The target was the DRBM domain of double-stranded RNA-binding protein 1 from rice (Oryza sativa subsp. japonica).

Target sequence: SYKNLLQELAQKHGFSLPVYSTTSDGSVQVPMFKSTVVFQDGSFQGEPANTKKQAEMNAARVAFQHFED

Starting nanobody, numbered sequentially along the chain: QVQLVESGGGLVQAGGSLRLSCAASGITFSLYSMAWYRQDPGKQRALVARIYRRGPTQYDDSVKGRFTISRDNAKNTVHLQMNSLKPEDTAVYYCNADRFREGLDYWGQGTQVTVSS

Predicted starting complex, target first:
Amino acid sequence: SYKNLLQELAQKHGFSLPVYSTTSDGSVQVPMFKSTVVFQDGSFQGEPANTKKQAEMNAARVAFQHFED
Amino acid sequence: QVQLVESGGGLVQAGGSLRLSCAASGITFSLYSMAWYRQDPGKQRALVARIYRRGPTQYDDSVKGRFTISRDNAKNTVHLQMNSLKPEDTAVYYCNADRFREGLDYWGQGTQVTVSS
Repeated sequence: SYKNLLQELAQKHGFSLPVYSTTSDGSVQVPMFKSTVVFQDGSFQGEPANTKKQAEMNAARVAFQHFED
Repeated sequence: QVQLVESGGGLVQAGGSLRLSCAASGITFSLYSMAWYRQDPGKQRALVARIYRRGPTQYDDSVKGRFTISRDNAKNTVHLQMNSLKPEDTAVYYCNADRFREGLDYWGQGTQVTVSS
């Protein structure tokens, strides 16, 4: 997963581990989450998702792609 | 056969400048993150600067503001501009090529930088 890849990249290159922050928006019927990950002096916001887990994964993907993809 | 060849090291007085170069062959250069590491006798290699394939950079705190890493994908080269050199910068400097997803990691043979007071 991108969360695992981002953590492994941090460990290999000596960064502090990624730190996730998630906000919720939306209704009980249509929950929406948006996560931001802080990594290597940058802040990366992912696409909204219906679960906190997927929102965090989306943020990790943006961060990882910024450096490696 | 992968080769990383460093050049540009030498002897310089404190306050002076050097520009290190590393020419890469045998890899698809644009897919690699490139870095400069230093090694002091009896110690492990330590990161000095890295430039990721997408452009972001990372610097050791001791060189921020003095050293600049850059890359030229058309010429398959990475450079380290070393300004305001101090005697503490004396070390062997190594070029590194890293492809994280593939677990590939290549090293040059090193170039000596010596800074006299």

Every structure and binding effect described here is a computed prediction rather than a measurement.

## Mutant 1: L31S and D98E

The nanobody received L31S in CDR1 and D98E in CDR3, and predicted binding was improved. Position 31 made no lasting contact before or after. E98, longer than aspartate but equally acidic, kept the salt bridge to target K12 and the hydrogen bond to target H13, although it lay near the like charge of target E68. Elsewhere, binder D105 gained a salt bridge to target K12, and binder R101 a hydrogen bond to target Y2. These gains may explain the result, but neither replacement was tested alone. Both entered the working design.

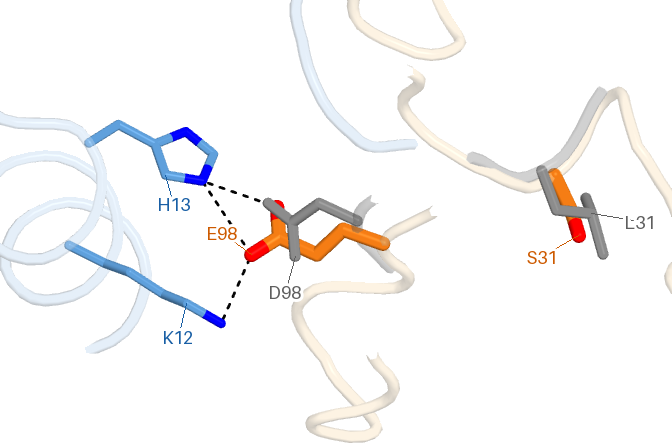
D98E, from the mutant also carrying L31S, beside target K12 and H13, with the old side chain gray, the new one orange and target residues blue. Throughout, dashed lines are the polar contacts of just the one model drawn; the description keeps to bonds found in a majority of the models.

## Mutant 2: R53A

R53A, in CDR2, was computed to be favorable. The arginine had rested against target E68 and hydrogen-bonded to its backbone, whereas alanine only grazed target F67. Meanwhile, the salt bridge to target D69 passed from binder R101 to binder R54. Removing a long side chain may have let its neighbor engage this acidic patch better, outweighing the lost contacts. A53 was carried forward.

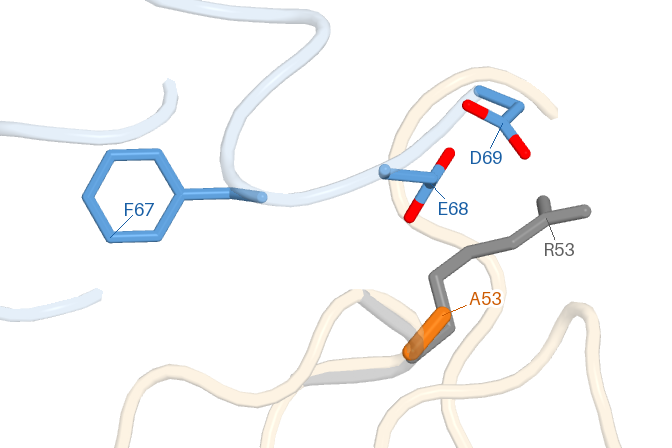
R53A with target F67, E68 and D69.

## Mutant 3: S33I and E102L

Combining S33I in CDR1 with E102L in CDR3 was predicted to be damaging. Binder S33 had only brushed target E68, and isoleucine lay against target H13 instead. Leucine removed a negative charge near target E68 but found no stable partner. Binder R54 lost its packing on target F67 and shifted its backbone hydrogen bond from that residue to H66, while binder D105 lost its salt bridge to target K12. The working design stayed as it was.

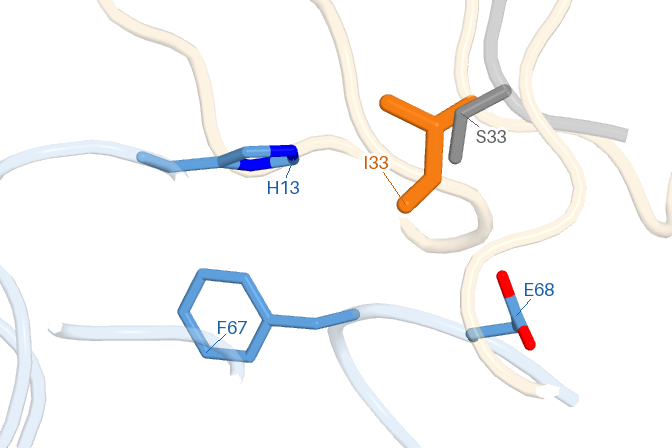
S33I with target H13, F67 and E68.

## Mutant 4: A53R and E102L

With A53R and E102L together, predicted binding was reduced. R53 recovered its contacts with target E68, binder T57 gained a backbone hydrogen bond to target Q40, and the salt bridge to target D69 returned from binder R54 to R101. L102 again made no lasting contact. Relieving the possible repulsion at position 102 apparently could not offset restoring the arginine, and both replacements were dropped.

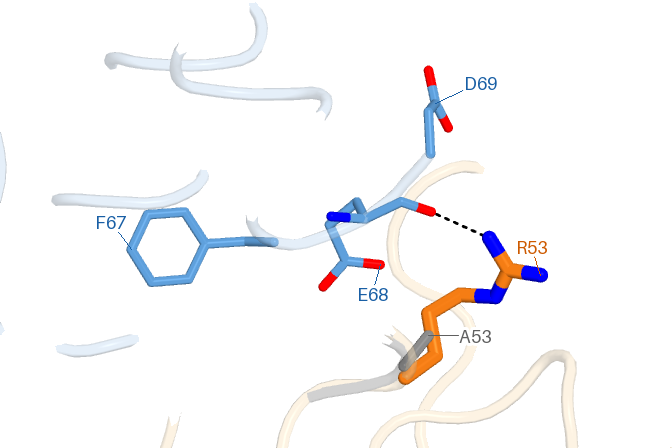
A53R near target F67, E68 and D69.

## Mutant 5: S33I

On its own, S33I was computed to be unfavorable. Isoleucine again packed against target H13, and the losses of mutant 3 recurred: binder R54 let go of target F67, and binder D105 of target K12. E102L was therefore not needed for those changes. The bulkier side chain probably disturbed the fit of the surrounding loops, so serine stayed.

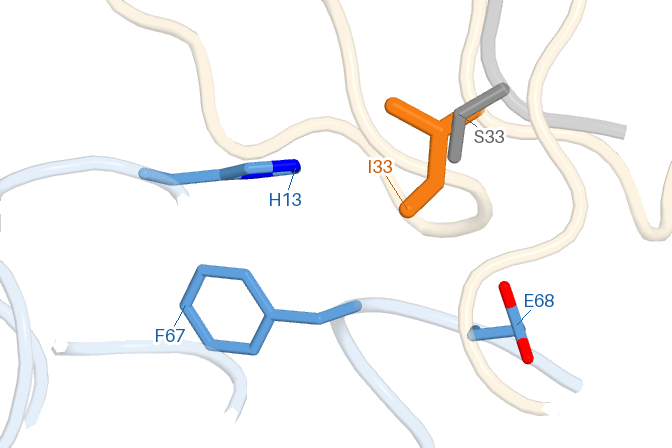
S33I beside target H13, F67 and E68.

## Mutant 6: E98D and R99D

The CDR3 replacements E98D and R99D were predicted to be severely damaging. Binder E98 had engaged target K12 and H13, while binder R99 had formed a salt bridge with target E68 and a hydrogen bond to the D69 backbone. The mutant could not be placed reliably on the target and was discarded. Since the starting design had accommodated D98, the likelier cause was R99D, which put a negative charge beside acidic target residues.

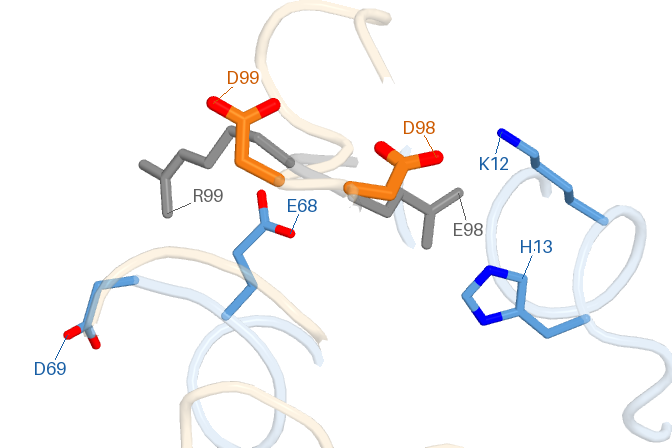
E98D and R99D laid onto the earlier design's pose, with target K12, H13, E68 and D69.

## Mutant 7: R101D

Predicted binding was sharply reduced by R101D in CDR3. The arginine had hydrogen-bonded to target Y2, lain against target Y2 and F64, and bonded through its backbone to target E68. No dependable complex emerged with aspartate, which probably lacked the reach for those aromatic rings and brought an unsuitable charge near target E68 and D69. R101 was retained.

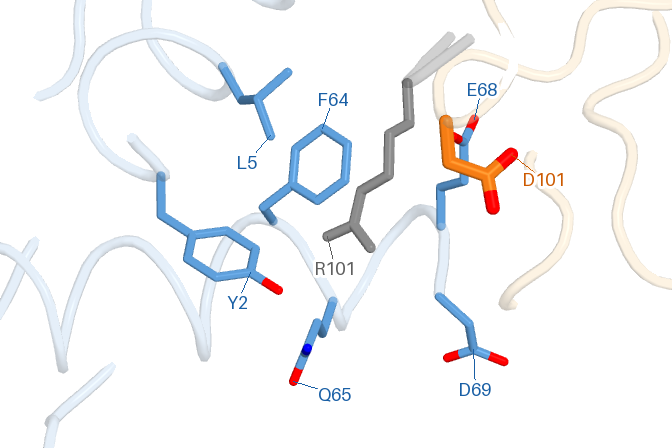
R101D laid onto the earlier design's pose, with target Y2, L5, F64, Q65, E68 and D69.

## Mutant 8: S33T and Y52W

S33T in CDR1 and Y52W in CDR2 were together predicted to be advantageous. Threonine made only light contact with target F67 and E68. Tryptophan gave up tyrosine's hydrogen bond and packing with target H13, but kept target F15 and F67 and reached L9. Binder R50 gained a hydrogen bond to target H13, while binder Q58 lost its bond to that residue's backbone. In CDR3, F100 reached target L5 and R101 bonded to the target D69 backbone.

The larger ring plausibly covered the hydrophobic patch better, although its effect was not separated from that of threonine. Both replacements joined the working design.

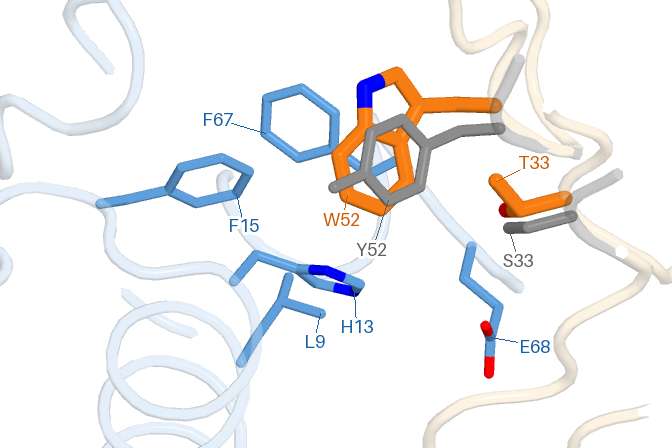
Y52W and S33T with target L9, H13, F15, F67 and E68.

## Mutant 9: W52L and P56T

The CDR2 pair W52L and P56T was computed to be strongly unfavorable. Binder W52 had covered target L9, F15 and F67, and binder P56 had sat against target H66 and F67. The mutant's position on the target was uncertain. Leucine offers less surface than tryptophan, and threonine lacks proline's rigid ring, so either could have undermined the fit. Neither was kept.

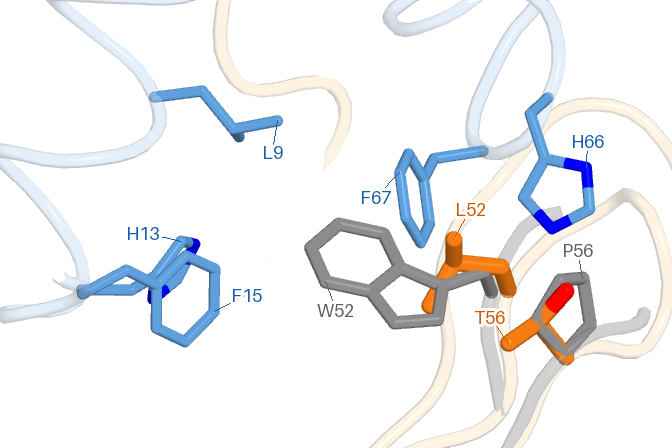
W52L and P56T laid onto the earlier design's pose, with target L9, H13, F15, H66 and F67.

## Mutant 10: R50E and F100Y

When R50E in CDR2 accompanied F100Y in CDR3, predicted binding was greatly reduced. Binder R50 had packed against and hydrogen-bonded to target H13, and binder F100 had nestled among target L5, E8, L9, K12 and F64. No reliable binding arrangement was found, and the pair was rejected. The charge reversal, the added hydroxyl in a largely hydrophobic site, or both could have been responsible.

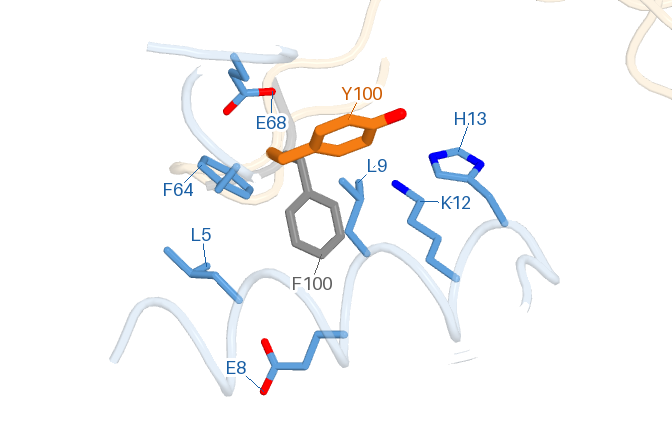
F100Y laid onto the earlier design's pose, with target L5, E8, L9, K12, H13, F64 and E68.

## Mutant 11: P56L and R99Y

P56L in CDR2 with R99Y in CDR3 was predicted to be highly damaging. Leucine preserved proline's contacts with target H66 and F67. Tyrosine still lay against target E68, but lost arginine's salt bridge to it and the hydrogen bond to the target D69 backbone. This pointed to the missing positive charge, though losing proline's rigidity might also have mattered. The working design kept both original residues.

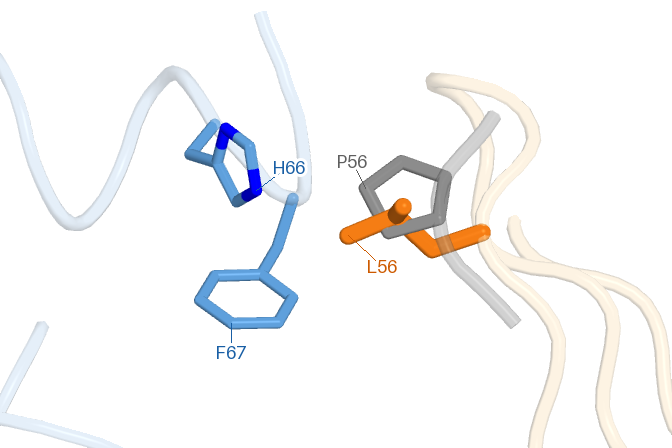
P56L against target H66 and F67.

## Mutant 12: A53R and P56F

Introducing A53R and P56F into CDR2 was computed to be very unfavorable. In the working design, A53 now shared a backbone hydrogen bond with target F67, and P56 touched target H66 and F67. Two much larger side chains may have crowded this close approach, but the modelled complex was too uncertain to show how. Both were set aside.

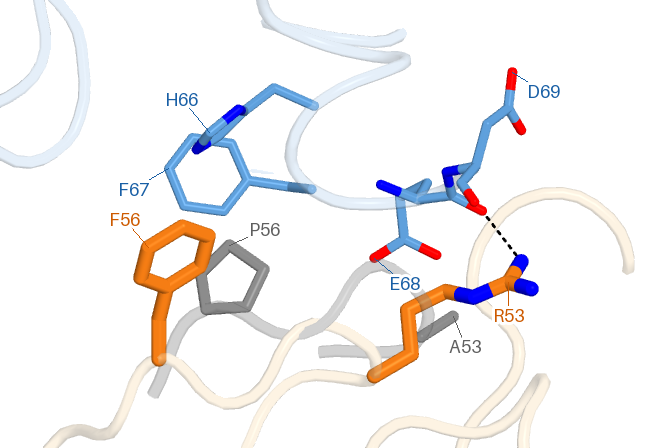
A53R and P56F with target H66, F67, E68 and D69.

## Mutant 13: R99K and F100Y

Predicted binding was much reduced with R99K and F100Y in CDR3. No trustworthy placement resulted, so neither was adopted. Lysine retained the charge but lacked the broad guanidinium group with which binder R99 had engaged target E68 and D69. Tyrosine again added a polar tip where binder F100 had met target L5, L9 and F64. Even chemically conservative replacements could be costly here, though their separate effects remained unknown.

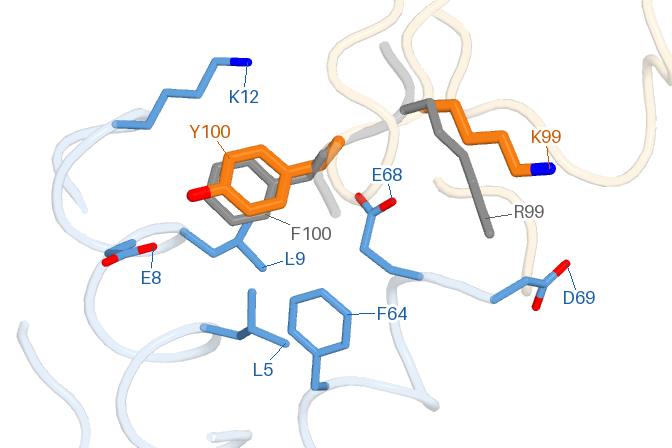
F100Y and R99K with target L5, E8, L9, K12, F64, E68 and D69.

## Mutant 14: A53R

A53R alone was predicted to be severely damaging. Arginine exchanged alanine's backbone hydrogen bond to target F67 for packing and a backbone-directed hydrogen bond at target E68. Binder R99 lost its packing and salt bridge with that glutamate, and the salt bridge to target D69 moved from binder R54 to R101. R53 thus seemed to compete with better-placed arginines for the same acidic patch. Alanine stayed.

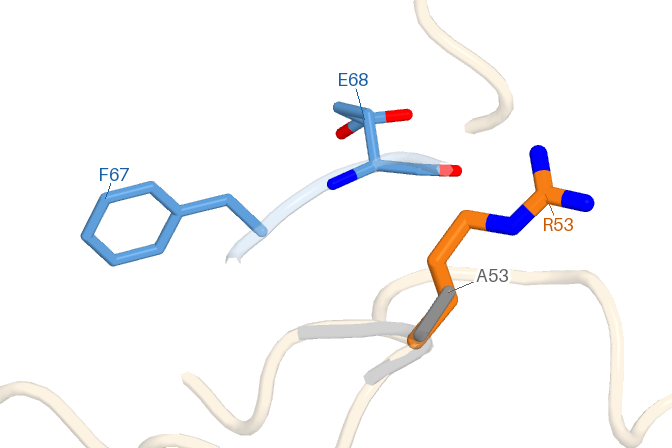
A53R beside target F67 and E68.

## Mutant 15: F100Y and R101Y

The adjacent CDR3 replacements F100Y and R101Y were computed to be strongly unfavorable. Binder F100 had packed against the target's helices, while binder R101 had linked target Y2, F64, E68 and D69. The mutant had no well-defined placement and was dropped. F100Y had now appeared in three poorly predicted mutants, but never alone, and here the loss of arginine's charge and hydrogen bonding was also a plausible cause.

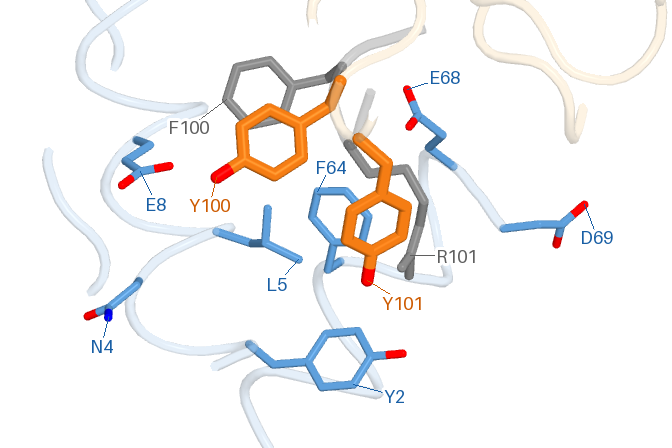
F100Y and R101Y laid onto the earlier design's pose, with target Y2, N4, L5, E8, F64, E68 and D69.

## Mutant 16: R50K

With R50K in CDR2, predicted binding was reduced. Lysine kept the hydrogen bond to target H13 but no longer packed against it, and binder W52 picked up contact with the histidine. Arginine's flat guanidinium group probably lay against the ring better than lysine's small amino group could. R50 was retained.

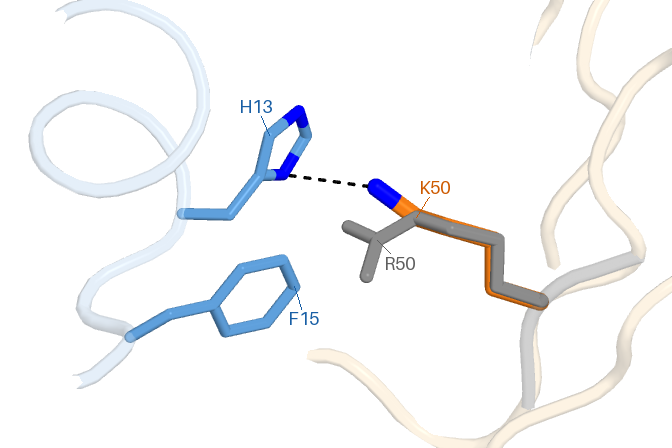
R50K with target H13 and F15.

## Mutant 17: R50L

R50L was computed to be highly unfavorable. Leucine did the reverse of lysine, packing against target H13 without a hydrogen bond. Further along CDR2, binder A53 and R54 lost their backbone bonds to target F67, and R54 also lost its bond to the target Q65 backbone. Position 50 appeared to need both kinds of contact, with the polar one perhaps helping to hold the loop in place. Arginine again stayed.

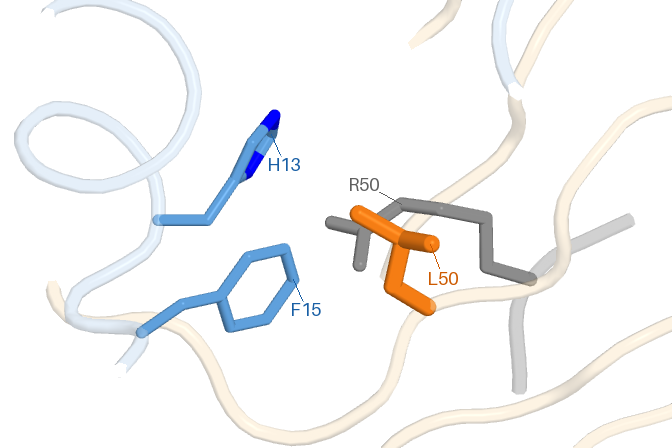
R50L beside target H13 and F15.

## Mutant 18: W52M and R54K

Together, W52M and R54K in CDR2 were predicted to be very damaging. Binder W52 had spanned target L9, F15 and F67, while binder R54 had run along target Q65 to D69, combining hydrogen bonds, packing and a salt bridge. The mutant could not be positioned with confidence and was not kept. Methionine lacks the broad ring and lysine has fewer hydrogen-bond donors, so either might have contributed.

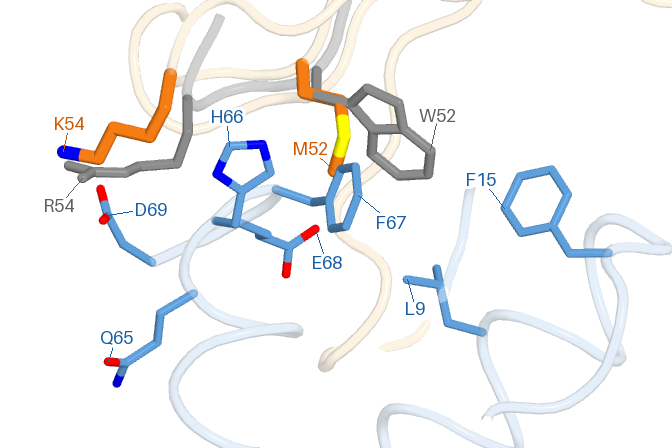
R54K and W52M laid onto the earlier design's pose, with target L9, F15, Q65, H66, F67, E68 and D69.

## The resulting design

Mutant 8 was the best overall, carrying L31S, S33T, Y52W, R53A and D98E. Its predicted binding was greatly improved over the start, and its interface was modelled with confidence.

Final sequence: QVQLVESGGGLVQAGGSLRLSCAASGITFSSYTMAWYRQDPGKQRALVARIWARGPTQYDDSVKGRFTISRDNAKNTVHLQMNSLKPEDTAVYYCNAERFREGLDYWGQGTQVTVSS

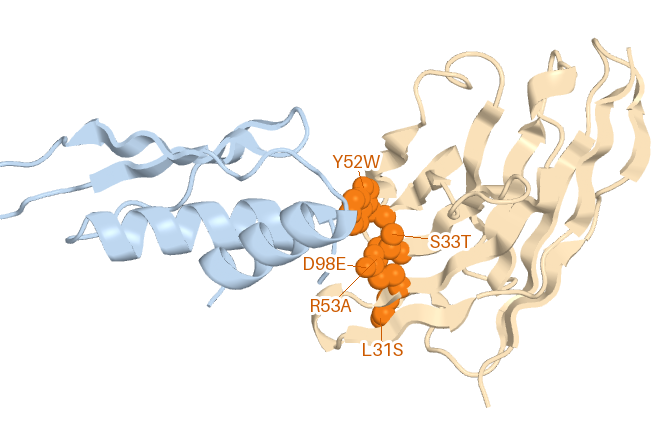
The whole final complex, with the target pale blue, the binder pale orange and side chains that differ from the start as orange spheres.

## What the predictions favor

On the target's hydrophobic surface, the predictions favor aromatic binder residues: tryptophan at 52 against L9, F15 and F67, and phenylalanine at 100 against L5, L9 and F64. Proline at binder position 56 suits target H66 and F67. Near target K12, they favor acidic side chains, supplied by binder E98 and D105, while target H13 is best met by an arginine at 50 that both packs and hydrogen-bonds.

Around the acidic target residues E68 and D69, the predictions favor arginines at binder positions 54, 99 and 101, the last also reaching target Y2 and F64. More positive charge is not automatically helpful: position 53 does better as alanine, which seems to leave room for those arginines. Position 33 is best kept small, as serine or threonine.

The clearest replacements to avoid, each computed to be unfavorable alone, are isoleucine at 33, lysine or leucine at 50, arginine at 53 and aspartate at 101. Smaller side chains at 52, tyrosine at 100 and replacements of R54, P56 or R99 also look risky, although that evidence comes only from paired changes.